Side-chain changes in a minibinder against bacterial phosphoglycolate phosphatase

The site at the C-terminal end of this phosphoglycolate phosphatase mixes aromatic and aliphatic side chains with charged residues and exposed backbone. A binder must cover the nonpolar groups while compensating any polar group it takes out of water.

Target sequence: MIILFDLDGTLIDSTDAILESFHHSFSKHKHDKRKDEEIKALIGYPLDIMFENLGIDEEEVWDMVATYKEHYREISTQKTELLKNAREAVLLAKEFATLGIVTTKTARYSKELMEYFDLMKHFEVLIGREDVQNPKPHAEPILKALEKMDVKNREIWMIGDTKLDIIAAKNANVNSIGVLSGYEDLKSLKEFTNVIFNDVLEATIYLQSRKK

Starting binder: QINVSPSERPVMMEALDRMKLRVLAALLENRKRGGEGDDGDEEEDLAYSDFLAAVYQSLQEMRAALVENAEREQ

This is the structural model for those sequences.
């Protein structure tokens, strides 16, 4: 069995680091502050798309992304926590499955965070934003992760907290599980999947019950 | 839609949470059977796991309906 995990809202809570970095970038570029709720509604999308949906012109987006990333890197380990049960879920999953990470977060920063939590060693592959042309909900990030793994005769599952994860899994023709630990609620996720658990540990218990 | 009194809602939510824990415990027990190497009924074990996931989903939906009801009363 292969299990692919999202990061934000699935294994980690980076909400405070993300919000602070957005506010820093808006302030630095002399734009009006956005409401936290507006920013949180977009978490899971690539940073450039998030800035565009927050009203930033295409010409300015990449400068603001650069400012965001500079600040985010300074604060991310201090303002990011593992979600409840995330460590236990990863340790359980590695006993019966090959693990990967598929995230819209910058791959370098994702790797640094997972090394900081002493969990990176349990993952065979990490695909982040700079590793792909087309991020989630496109299939490419999932397919790229699978190219680096032995997929022959194995069930493949994507676990994530947003519709982007579920749609990406569908587009890649792999199974998916929604979790309620992040940024979308049950009503929203039900539109895309019927396999939904409270968190990644519950999802992992279900997947372990399916192994041969 | 579930209509319950404010005094009944905490009792019902606690009962739903206990039922969810029982479903997780059953998934855990089904995992132990699948891991022991006697594969005589692998299709039934997978079907049971998928049934338990469907039961879990139903319990989640009932719990969400109670939360939505509480929010409307405020």
């Amino acid at each position: 069995m292969i299990i692919l995990f999202d990061l934000d809202g699935t294994l980690i809570d980076s909400t405070d680091a993300i919000l602070e970095s957005f506010h820093h970038s808006f302030s630095k570029h002399k734009h009006d502050k956005r409401k936290d709720e507006e920013i949180k509604a977009l978490i899971g999308y690539p940073l450039d798309i998030m800035f565009e949906n927050l009203g930033i012109d295409e010409e300015e987006v990449w400068d603001m992304v650069a400012t965001y990333k500079e600040h985010y890197r300074e604060i991310s380990t201090q303002k990011t926590e593992l979600l409840k049960n995330a460590r236990e879920a990863v340790l359980l999953a590695k006993e019966f499955a090959t693990l990967g990470i598929v995230t819209t977060k910058t791959a370098r920063y994702s790797k640094e965070l997972m090394e900081y939590f002493d969990l990176m060693k349990h993952f065979e592959v990490l695909i982040g934003r700079e590793d792909v042309q087309n991020p989630k909900p496109h299939a490419e990030p999932i397919l790229k992760a699978l190219e680096k793994m032995d997929v022959k005769n194995r069930e493949i599952w994507m676990i994530g907290d947003t519709k982007l994860d579920i749609i990406a899994a569908k587009n890649a023709n792999v199974n998916s599980i929604g979790v309620l630990s992040g940024y979308e609620d049950l009503k929203s996720l039900k539109e895309f999947t019927n396999v939904i658990f409270n968190d990644v540990l519950e999802a992992t218990i279900y997947l372990q019950s399916r192994k041969k | 839609q579930i209509n319950v009194s404010p005094s009944e809602r905490p009792v019902m939510m606690e009962a739903l949470d206990r039922m969810k824990l029982r479903v997780l415990a059953a998934l855990l027990e089904n995992r132990k059977r699948g891991g022991e190497g006697d594969d005589g009924d692998e299709e039934e074990d997978l079907a049971y796991s998928d049934f338990l996931a469907a039961v879990y989903q139903s319990l989640q939906e009932m719990r969400a309906a109670l939360v939505e009801n509480a929010e409307r009363e405020q």

All structures and binding outcomes here are computed, not measured. Each mutant is made from, and compared with, the best design so far, called the reference. The binder has 74 residues, so higher numbers always denote the target.

Gln57→Phe replaces a residue of the binder's second helix that grazes target Leu186, Lys190, Asn194 and Ile196. Predicted binding is up, and the mutant becomes the reference. The ring rests against Val195 and Phe197, probably burying more nonpolar surface, although some hydrogen bonds are lost elsewhere.

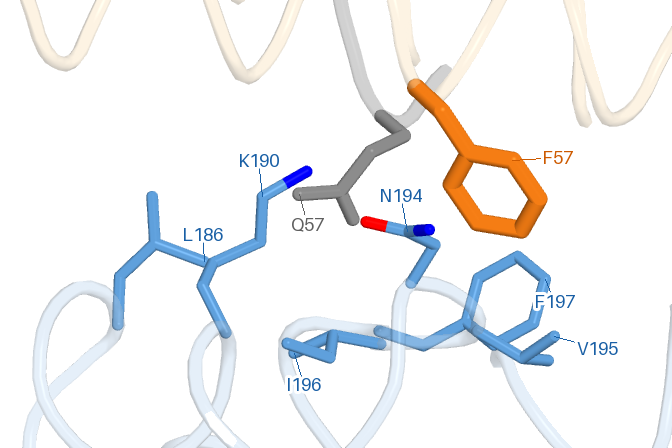
Gln57→Phe, with the old side chain gray, the new one orange and target residues, including Lys190, Val195 and Phe197, blue. In every panel, a dashed line is a polar contact in that particular model; some don't hold up in repeat predictions, and the text doesn't count them.

Asp45→Arg reverses a second-helix charge that has no stable partner on the target. Modelled binding improves, and the change is kept. Arginine hydrogen-bonds to the backbone of Ser209 and Lys211, suggesting that a long donor reaches carbonyls that aspartate cannot use.

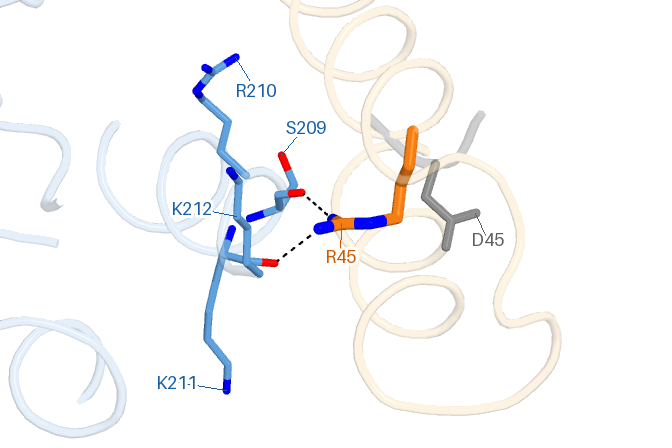
Asp45→Arg beside target Ser209 through Lys212.

Arg31→Ala shortens a first-helix residue that hydrogen-bonds to Gln208 and lies against it and Ser209. Predicted affinity exceeds that of the reference, so this change is also carried forward. Alanine touches both residues without the hydrogen bond, which perhaps does not repay the cost of ordering an arginine.

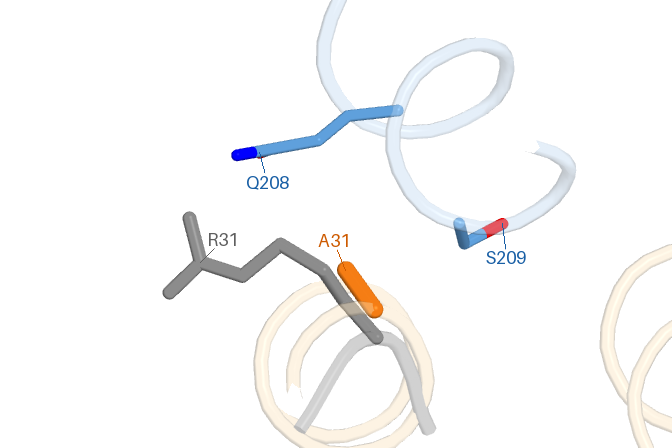
Arg31→Ala beside target Gln208 and Ser209.

Leu46→Pro alters a second-helix contact with Arg210 and Lys212. The prediction is that binding goes down. Proline retains only Lys212 and, lacking an amide hydrogen, may also strain the helix.

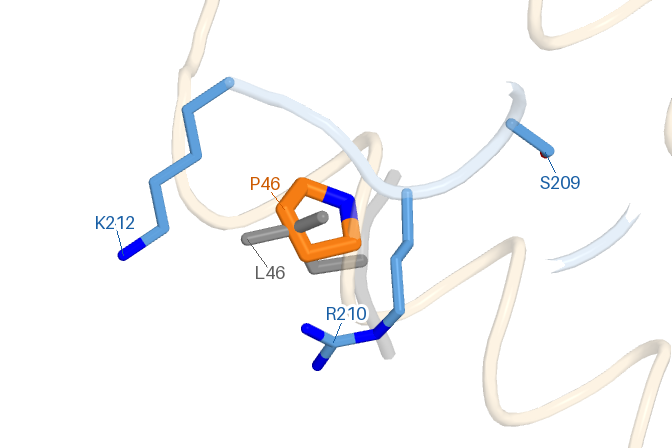
Leu46→Pro with target Ser209, Arg210 and Lys212.

Arg45→Glu puts an acid in place of the donor to the Ser209 and Lys211 backbone. Computed binding worsens sharply. Glutamate finds no lasting contact, plausibly because it cannot donate hydrogen bonds to carbonyls, and the nearby basic side chains do not rescue it.

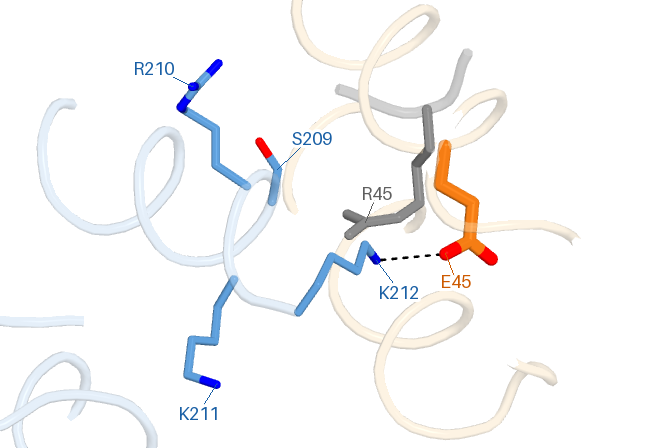
Arg45→Glu beside target Ser209 through Lys212.

Leu24→Tyr enlarges a first-helix residue lying against Glu202. Expected affinity trails far behind the reference. Tyrosine touches Ile205 as well as Glu202, so its contacts do not explain the loss, though the ring may be too bulky to sit comfortably.

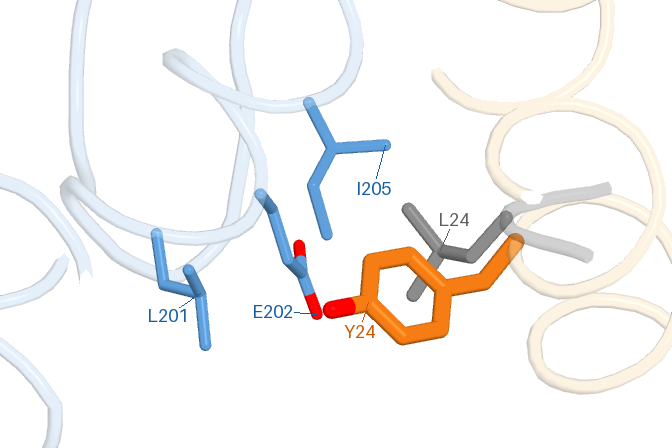
Leu24→Tyr with target Leu201, Glu202 and Ile205.

Asn30→Tyr changes a first-helix residue that only brushes Ser209. Predicted binding is down steeply. The ring makes no consistent contact, while binder Leu27 loses Tyr206 and Ser209, suggesting that the added bulk disturbs neighbouring packing.

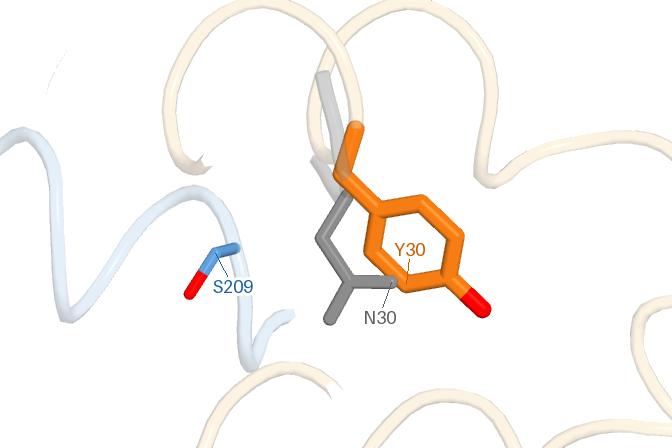
Asn30→Tyr near target Ser209.

Glu61→Val removes the second helix's salt bridge to Lys190. Modelled binding holds about level, and the reference keeps glutamate. Valine merely skims Leu186. The bridge may be worth little because water competes for both charges.

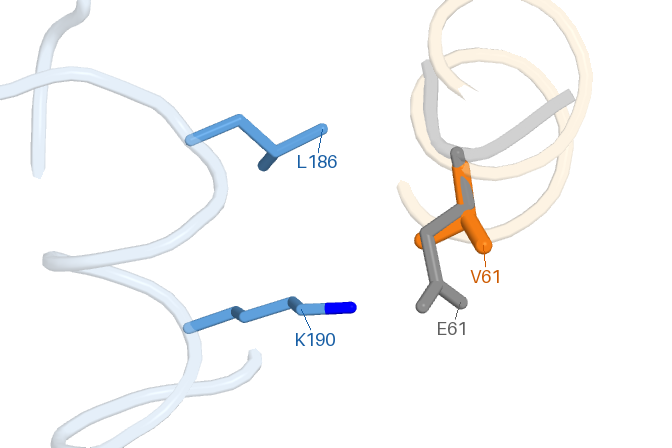
Glu61→Val with target Leu186 and Lys190.

Ala53→Tyr places a ring where a second-helix methyl group meets Tyr206. Computed affinity falls far short of the reference. The mutant cannot be placed reliably on the target, so its contacts are unknown, but the helix probably sits too close here to admit a ring.

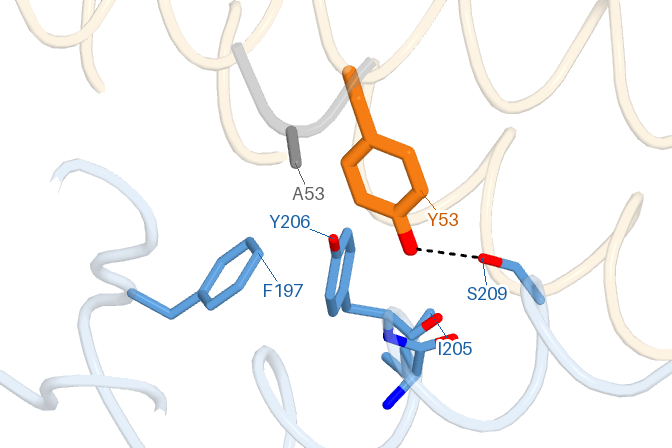
Ala53→Tyr with target Phe197, Ile205, Tyr206 and Ser209.

Leu24→Val trims the side chain next to Glu202. Predicted binding is essentially flat, and leucine stays. Valine touches Glu202 and Ile205, as tyrosine does, which suggests that size matters more here than the identity of the partners.

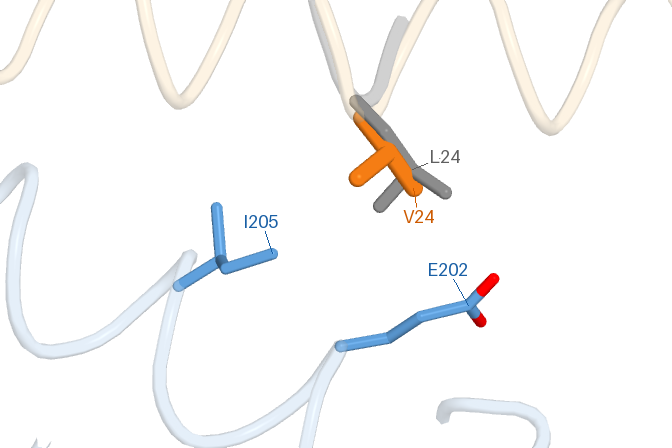
Leu24→Val beside target Glu202 and Ile205.

Arg45→Asn substitutes a short, neutral amide for the residue bonded to the Ser209 and Lys211 backbone. Binding worsens in the model. Asparagine can donate hydrogen bonds but forms no persistent contact, so reach appears necessary too.

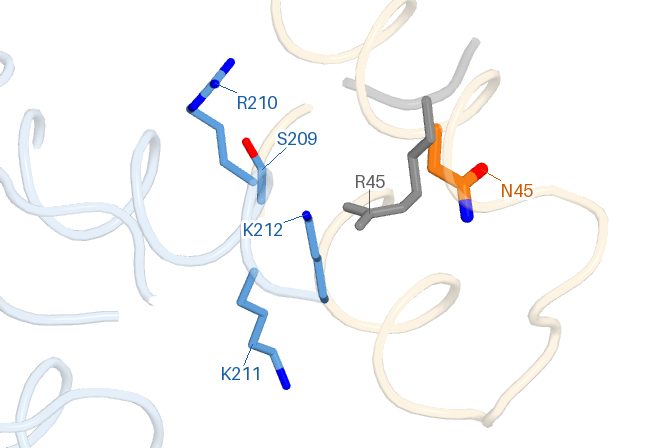
Arg45→Asn beside target Ser209 through Lys212.

Leu27→Val shortens a first-helix residue resting on Tyr206 and Ser209. Predicted affinity trails the reference by a wide margin. Valine meets Ile205 instead, and binder Ser49 loses its packing against Ser209. Leucine's extra length seems needed to fill this space.

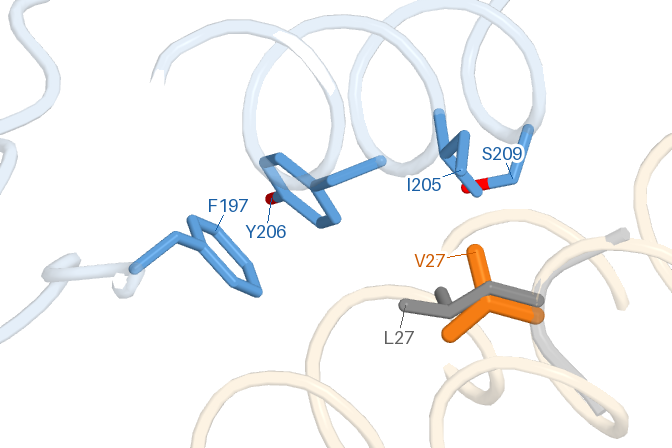
Leu27→Val with target Phe197, Ile205, Tyr206 and Ser209.

Gly35→Ile adds a side chain to a binder loop residue in faint contact with Lys212. Computed binding is down. Isoleucine gains no stable partner, and the hydrogen bond from binder Asp50 to Tyr206 disappears. The loop may need a conformation that glycine adopts more easily.

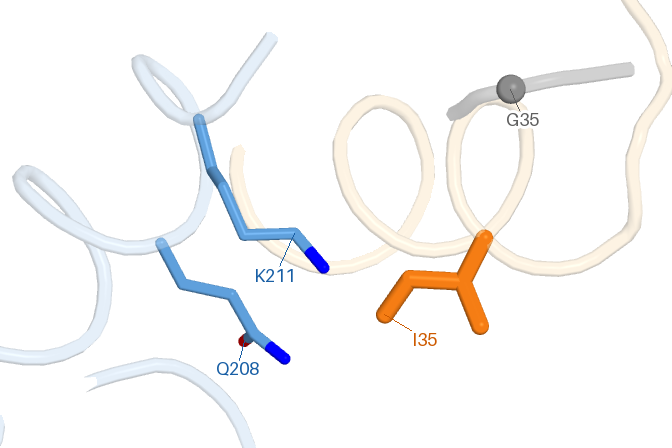
Gly35→Ile, with the old binder laid onto the new pose, near target Gln208 and Lys211.

Leu28→Val shrinks a first-helix residue that leans on Ile205. Expected binding roughly holds, leaving the reference unchanged. Valine scarcely reaches Ile205, so this contact probably contributes little.

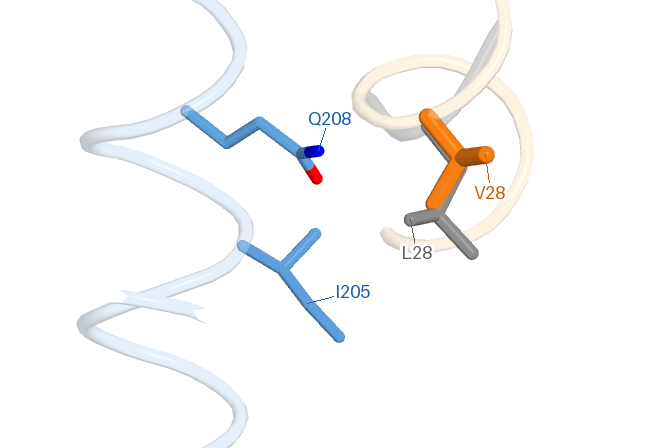
Leu28→Val with target Ile205 and Gln208.

Phe57→Gln restores the starting residue where the ring now lies against Lys190, Asn194 and Ile196. Modelled affinity trails that of the reference. Glutamine contacts Asn194, Val195 and Ile196 and even hydrogen-bonds to the Ile196 backbone, yet nonpolar coverage is apparently worth more.

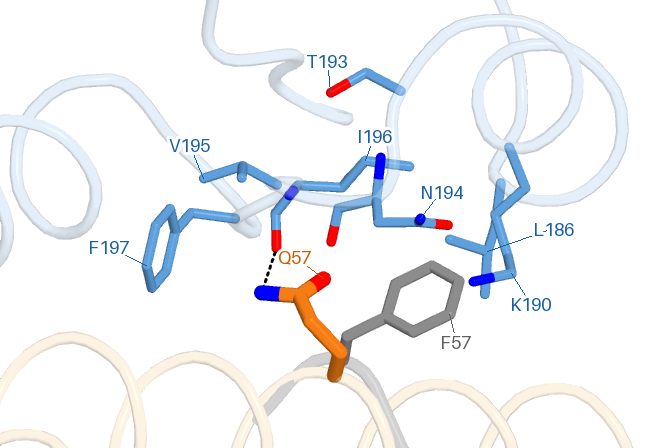
Phe57→Gln with target Leu186, Lys190 and Thr193 through Phe197.

Ser49→Ala removes the hydroxyl from a second-helix residue that touches Ser209 and hydrogen-bonds to its side chain and backbone. Predicted binding is about flat, and serine is retained. Alanine still sits against Ser209, suggesting that close fit matters more than those bonds.

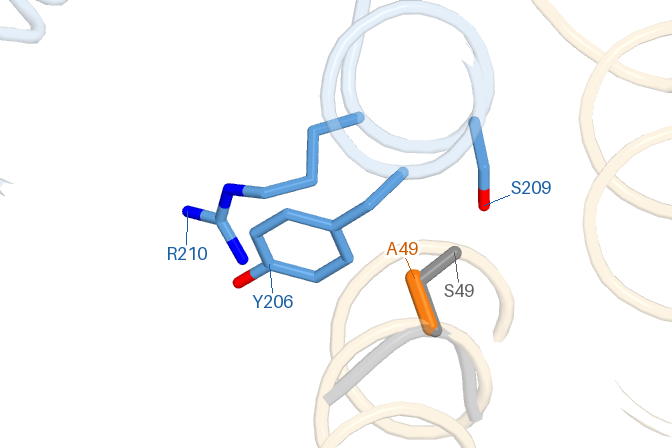
Ser49→Ala with target Tyr206, Ser209 and Arg210.

The best design overall carries Arg31→Ala/Asp45→Arg/Gln57→Phe. It has a confidently modelled interface and is predicted to bind far better than the start.

Final binder: QINVSPSERPVMMEALDRMKLRVLAALLENAKRGGEGDDGDEEERLAYSDFLAAVYFSLQEMRAALVENAEREQ

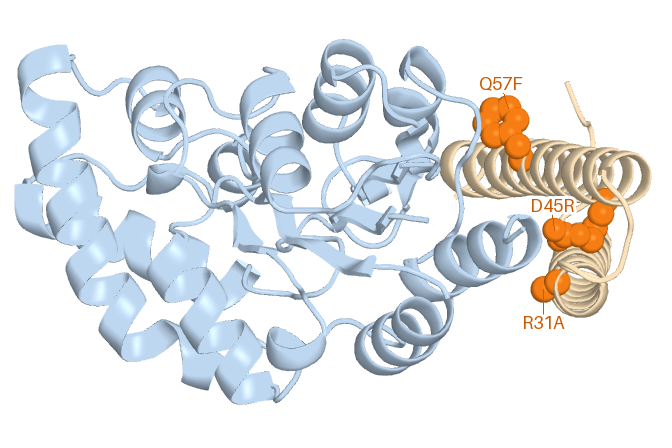
The final complex, with the target pale blue, the binder pale orange and side chains that differ from the start as orange spheres.

The predictions favor two helices fitted closely around target Tyr206 and Ser209, with leucine at binder positions 27 and 46 and a small residue such as alanine at 31 and 53. At one end they favor a long hydrogen-bond donor, Arg45, for the backbone of Ser209 and Lys211. At the other they favor a nonpolar ring, Phe57, near Lys190, Asn194 and Ile196. Binder Asp50 bonds to Tyr206 and Arg210, Tyr56 to Asn198 and Glu202, and Gln60 to Asn198, but no mutant tests these residues.

Taken singly, valine at 24, 28 or 61 and alanine at 49 leave predicted binding about the same. The predictions disfavor bulky tyrosine at 24, 30 or 53, a shortened side chain at 27, an acid or short amide at 45, proline at 46, and isoleucine in place of the loop glycine at 35.